# Fitting a helical minibinder to the loops of a DUF59 protein

This site on a DUF59 domain-containing protein poses a mixed chemical problem. Much of it is loop, with hydrophobic side chains lying among lysines, glutamates and exposed backbone. A binder has to cover the greasy parts while compensating any polar groups it takes away from water.

The target sequence is: MLTCNYPPEALKNKIFEEISNIRDPESGQTLREKKLIDYIHINDENVAVVFGPPNKFSLKSTCVYIGKKIKQIIIKVCPGKKIKVTIRHHKYEDEINNIISKS

The starting 65-residue minibinder is: MSFEERKEQIKRLVRQEAAKQRIPKAIADMVISEVKQDLRHAETFDDLDFILGAAIGFIRNYAAQ

The two are predicted to dock like this:
């Protein structure tokens, strides 16, 4: 099993930089520009990221895409950790989160 | 243009953009379905503009990949 090669503090910074560059497929703006990353928590076993939708009526499909991209990046940066990526503040957040968790 | 007429226009515009960009039928159908759901919850012309913008943006960026 591959392990993460970054110190914990550097790991959080690496994850933030990578996921902040994801582009919202509806606007072409980055998650950094739209300030959509609410929370990143990392411990020895887990990585958790909470994000919000790009706009008031963002498609479920947009939100699923972003959540899956975040998950893919974390898998690449720190393989072997348990990953939880969650959207909040969307009327369909339960459905979106279920899809993201199964990807 | 009335609120209801704008809703119908939005559905047409989204369908037109999906056809123009030649995105897969399954993707186009999904976007239209989500637009229809959101249109039921729209209360203002600004809401309608958000719905249209999100759908068109998604289609164009999907096609650009």
């Amino acid at each position: 099993m591959l392990t993460c090669n970054y110190p914990p503090e550097a790991l959080k910074n690496k994850i933030f930089e990578e996921i902040s560059n994801i582009r919202d497929p509806e606007s072409g703006q980055t998650l950094r520009e739209k300030k959509l990353i609410d929370y990143i928590h990392i411990n020895d076993e887990n990585v958790a990221v909470v994000f919000g939708p790009p706009n008031k009526f963002s498609l479920k499909s947009t939100c699923v895409y972003i959540g899956k991209k975040i998950k893919q990046i974390i898998i690449k940066v720190c393989p072997g950790k348990k990953i939880k990526v969650t959207i909040r503040h969307h009327k369909y957040e339960d459905e979106i989160n279920n899809i993201i968790s199964k990807s | 243009m009335s609120f209801e007429e704008r809703k119908e226009q939005i559905k047409r515009l989204v369908r037109q953009e999906a056809a123009k960009q030649r995105i897969p039928k399954a993707i186009a159908d999904m976007v239209i379905s989500e637009v229809k759901q959101d249109l039921r919850h729209a209360e203002t012309f600004d809401d309608l503009d958000f719905i249209l913008g999100a759908a068109i943006g998604f289609i164009r960026n999907y096609a650009a990949q």

All structures and binding effects here are computed, not measured. Each variant is made from the running best and compared with it. Mutations are always in the binder, and the partners they contact belong to the target.

## 1. N61R

Binder Asn61, on helix 3, rests against target Pro25. With arginine, predicted binding is weaker, so the starting design stays. Arg61 keeps Pro25 and hydrogen-bonds to the backbone of Glu26 and Ser27, so the contacts alone don't explain the loss.

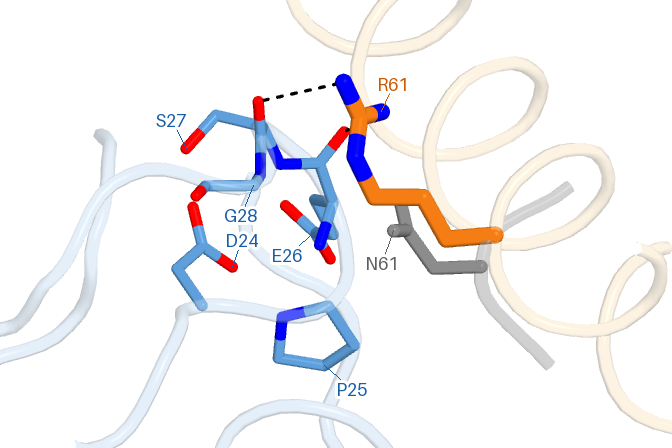
N61R near target Pro25, Glu26 and Ser27, with the old side chain gray, the new one orange and target residues blue. Only one of the repeated predictions is pictured each time, with dashes for its possible hydrogen bonds; the text goes by what most predictions agree on, which may be fewer bonds.

## 2. D38S

On helix 2, binder Asp38 lies against target Phe57 and forms a salt bridge with Lys91. Serine is predicted to be beneficial, and this becomes the running best. Ser38 keeps Phe57 but gives up the bridge. Possibly, desolvating a carboxylate beside the aromatic ring costs more than the bridge returns.

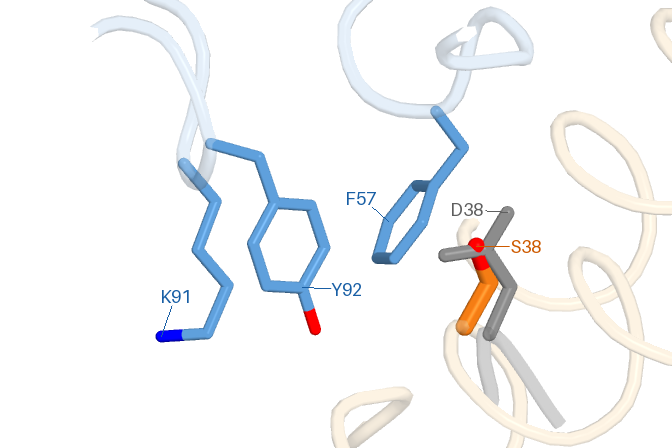
D38S with target Phe57, Lys91 and Tyr92.

## 3. E34D/S38P/F58Y

Binder Glu34 hydrogen-bonds to target Ser61 and the Lys60–Ser61 backbone, Ser38 touches Phe57, and Phe58 covers Leu59 and Ser61. Predicted binding is much weaker. The shorter Asp34 misses the Lys60 backbone, Pro38 only grazes Phe57, and Tyr58 trades Leu59 for Pro25 and Thr62. Proline may also distort helix 2, though no single cause is isolated.

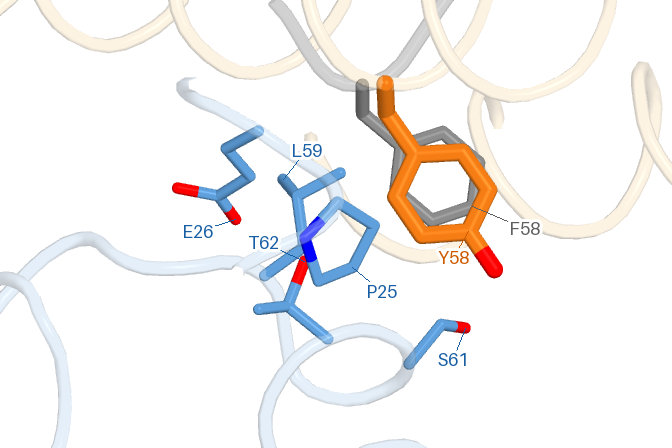
F58Y with target Pro25, Leu59, Ser61 and Thr62.

## 4. Q37F/H41M/G57H

Binder Gln37 hydrogen-bonds to target Lys60 and Tyr92, His41 also bonds to Tyr92, and Gly57 skims Pro25 and Glu26. The combination is predicted to be strongly deleterious, and no reliable binding geometry emerges. Removing those hydrogen-bonding side chains from helix 2 is one plausible cause; crowding by the new histidine is another.

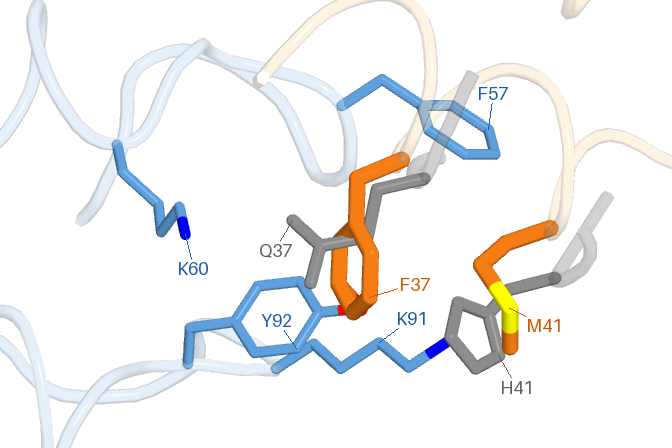
H41M and Q37F with target Phe57, Lys60, Lys91 and Tyr92.

## 5. E34Q/Q37E/I51T

Binder Glu34 holds the target's Leu59–Ser61 stretch, Gln37 bonds to Lys60 and Tyr92, and Ile51 on helix 3 leans on Phe57. This variant has much weaker predicted binding. Gln34 preserves its contacts, and Glu37 pairs with Lys60 but approaches the like-charged Glu95. Thr51 nearly loses Phe57, so reduced hydrophobic cover may be responsible.

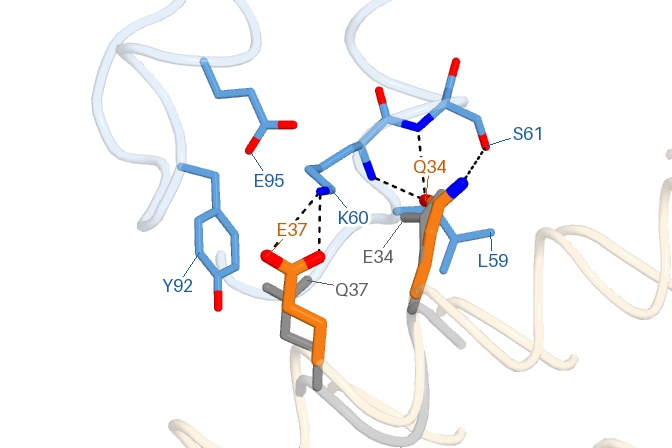
E34Q and Q37E with target Lys60, Ser61, Tyr92 and Glu95.

## 6. A54S

Binder Ala54, on helix 3, lightly brushes target Glu26, Asn55 and Phe57–Leu59. Serine is predicted to be neutral and is not kept. Its hydroxyl bonds to Glu26 and Asn55, which probably just repays the hydrogen bonds these groups lose to water.

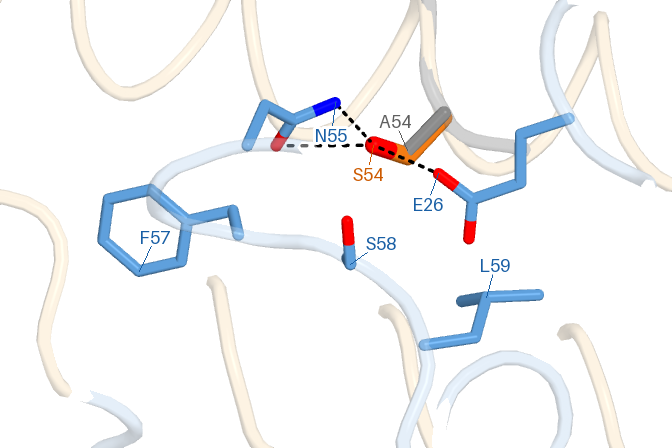
A54S with target Glu26, Asn55 and Phe57–Leu59.

## 7. E34D/I51R/F58L

Binder Glu34 bonds to the target's Lys60–Ser61 backbone, Ile51 contacts Phe57, and Phe58 meets Leu59 and Ser61. Together the mutations are predicted to be strongly deleterious. Asp34 swaps its Lys60 backbone bond for a salt bridge, while Arg51 still touches Phe57. Binder positions 31, 34 and 58 all lose Leu59, and uncovering that leucine may contribute.

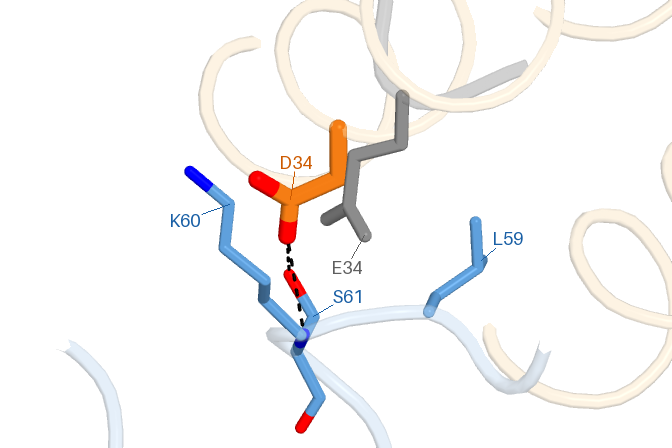
E34D with target Leu59, Lys60 and Ser61.

## 8. S38Y

Binder Ser38 sits against target Phe57. Tyrosine makes predicted binding much weaker, even though it also reaches Ser58, Leu59 and Tyr92 and hydrogen-bonds to His90 and the Ser58 and Lys60 backbone. The contacts don't account for this; perhaps the large ring fits only with strain.

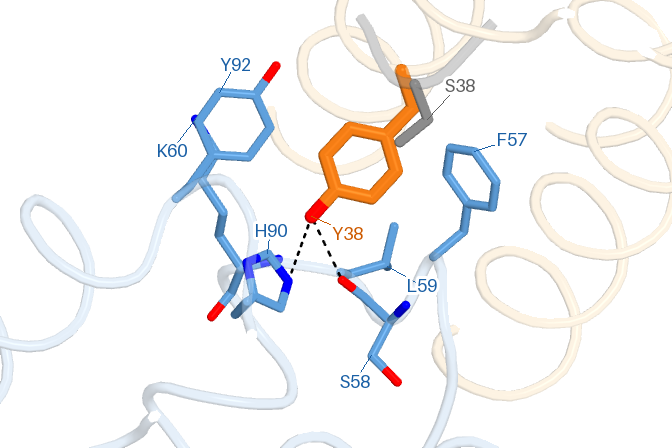
S38Y with target Phe57–Lys60, His90 and Tyr92.

## 9. H41Y/A42K/F58Y

Binder His41 touches target Lys91 and bonds to Tyr92, loop residue Ala42 grazes Phe57, and Phe58 covers Leu59 and Ser61. Predicted binding is far weaker, and the binder's placement becomes uncertain. Every replacement is larger, so crowding is a possible reason.

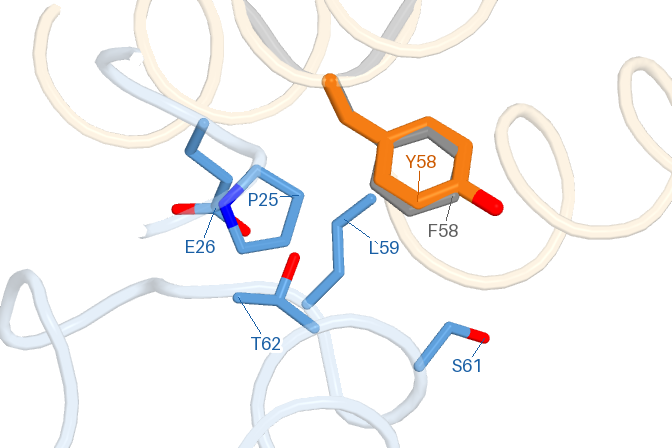
F58Y, with the variant overlaid on the earlier design's pose, near target Pro25, Leu59 and Ser61.

## 10. F50N/A54E/N61Q

Along helix 3, binder Phe50 lies across target Asn55–Phe57, Ala54 sits near Glu26, and Asn61 bonds to the Pro25 backbone. The set is predicted to be strongly deleterious, with no dependable complex to inspect. Asn50 offers less hydrophobic surface, and Glu54 might repel target Glu26.

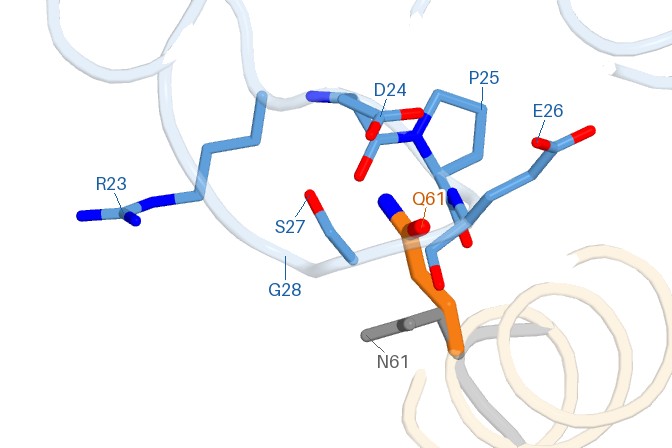
N61Q, with the variant overlaid on the earlier design's pose, near target Arg23–Gly28.

## 11. E34Q/H41D/L52H

Binder Glu34 bonds to target Lys60 and Ser61, His41 contacts Lys91 and Tyr92, and Leu52 has no consistent partner. Predicted binding is stronger, and all three mutations join D38S in the running best. Gln34 keeps the same hydrogen bonds without a charge, which may make it easier to bury. Asp41 retains its partners and adds Phe57, while His52 stays off the interface. The individual contributions are unresolved.

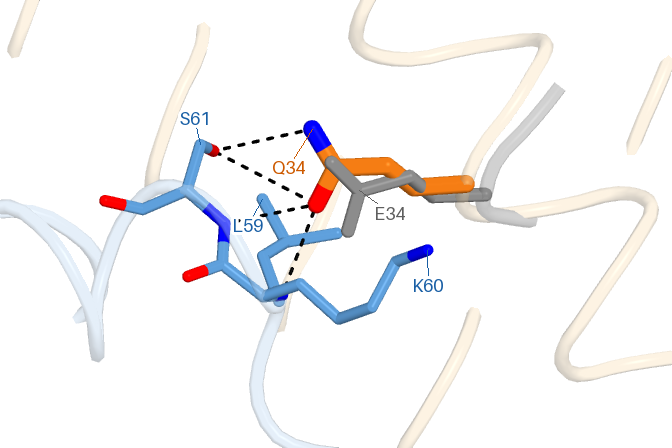
E34Q with target Leu59, Lys60 and Ser61.

## 12. N61V

Binder Asn61 now hydrogen-bonds to the backbone of target Pro25 and Glu26. Valine is predicted to be strongly deleterious. It touches Pro25 and Tyr65, but its side chain cannot hydrogen-bond, and binder Gln37 also loses target Tyr92. Taken with N61R, this suggests that the position needs both polarity and short reach.

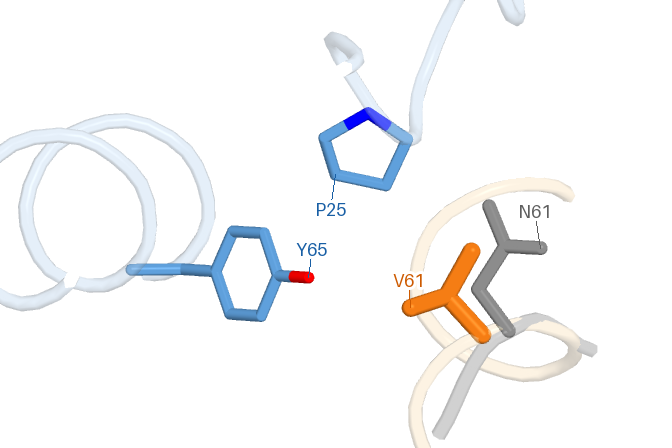
N61V, with the old binder overlaid on the new pose, near target Pro25 and Tyr65.

## 13. S38A/D47E/F50H

Binder Ser38, Asp47 and Phe50 all contact target Phe57, with Phe50 also reaching Asn55 and Ser58. The result is weaker predicted binding. Glu47 keeps Phe57, but Ala38 and binder Asp41 lose it and His50 hardly reaches it. A looser enclosure around that ring is a likely explanation.

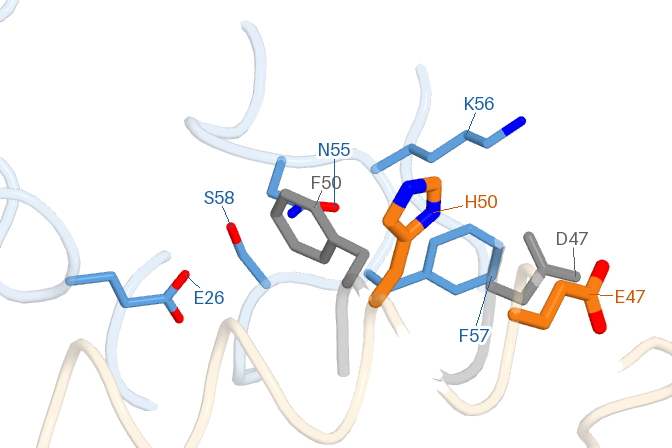
F50H and D47E with target Glu26 and Asn55–Ser58.

## 14. Q34R/E43L/F58M

Binder Gln34 bonds to the target's Lys60–Ser61 backbone, loop residue Glu43 brushes Lys56, and Phe58 touches Pro25, Glu26 and Leu59. Predicted binding becomes much weaker, without a trustworthy docked arrangement. Arginine may be too long for those backbone bonds and would put positive charge near Lys60, though losing the aromatic ring could matter too.

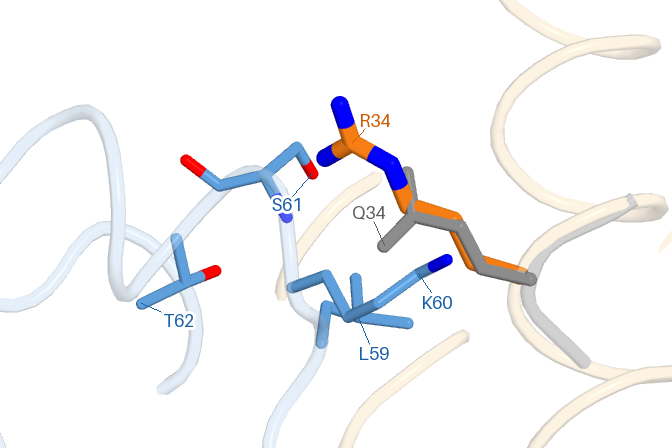
Q34R, with the variant overlaid on the earlier design's pose, near target Leu59–Thr62.

## 15. Q37S/F50Y/A54Q

Binder Gln37 engages target Lys60 and Tyr92, Phe50 contacts Asn55, Phe57 and Ser58, and Ala54 meets Glu26. These mutations are predicted to be strongly deleterious, and the binder cannot be placed reliably. Ser37 may fall short of its partners, while Gln54 may overfill a tight space.

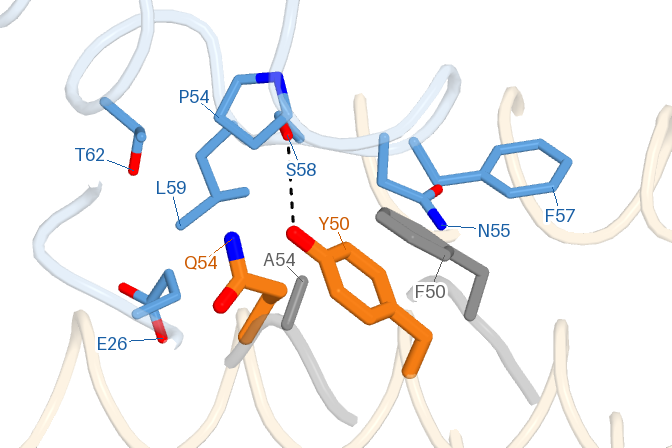
F50Y and A54Q with target Glu26, Asn55 and Phe57–Leu59.

## 16. A18Q/Q37E/F50L

Binder Ala18, on helix 1, makes no lasting target contact. Gln37 bonds to target Lys60 and Tyr92, and Phe50 lies on Asn55, Phe57 and Ser58. Predicted binding is stronger, and all three mutations are kept.

Gln18 remains off the interface. Glu37 forms a salt bridge with Lys60, despite nearby Glu95. Leu50 fits against Asn55–Phe57 and bonds to Asn55 through its own backbone, while binder Asp47 regains a salt bridge with Lys56. Charge pairing and fit may both help. Since E34Q and Q37E are now both accommodated, I51T looks the likeliest culprit in variant 5.

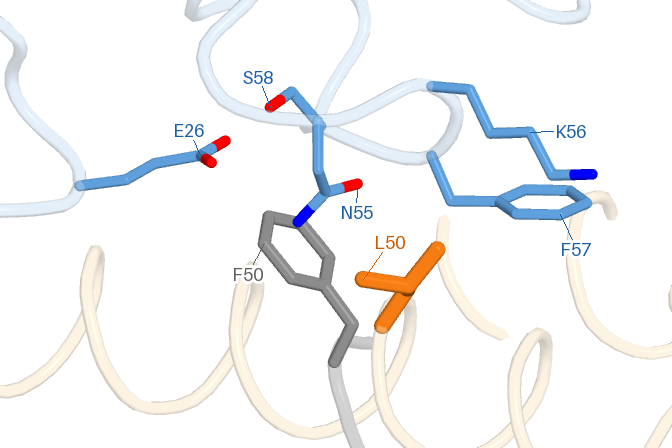
F50L with target Glu26 and Asn55–Ser58.

## What the predictions favor

The overall best is variant 16, carrying A18Q/E34Q/Q37E/D38S/H41D/F50L/L52H. Its predicted binding is much stronger than the starting design's, and its interface is modelled with confidence.

Its sequence is: MSFEERKEQIKRLVRQEQAKQRIPKAIADMVISQVKESLRDAETFDDLDLIHGAAIGFIRNYAAQ

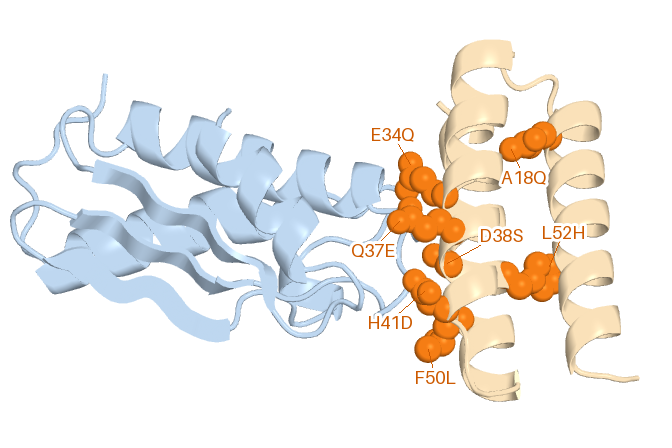
The final complex, with the target pale blue, the binder pale orange and side chains that differ from the start as orange spheres.

The predictions favor enclosing target Phe57 between helices 2 and 3, using a small, uncharged Ser38, hydrophobic Leu50 and Ile51, and an Asp47 that also pairs with target Lys56. Nearby, binder Phe58 covers target Pro25 and Leu59, and binder Met30 rests on target Ser61.

Around that core, they favor polar side chains of suitable length: binder Gln34 for the target's Lys60–Ser61 backbone, Glu37 for Lys60, Asp41 for Tyr92, and Asn61 for the Glu26 backbone. Binder position 54 accepts alanine or serine.

The clearest things to avoid are aspartate or a bulky tyrosine at binder position 38, and valine or arginine at 61. Combined mutations argue more tentatively against shortening 34, making 51 polar, putting long side chains at 54, or replacing Phe58. Extra contacts alone do not ensure stronger predicted binding; the side chain apparently has to suit the space as well.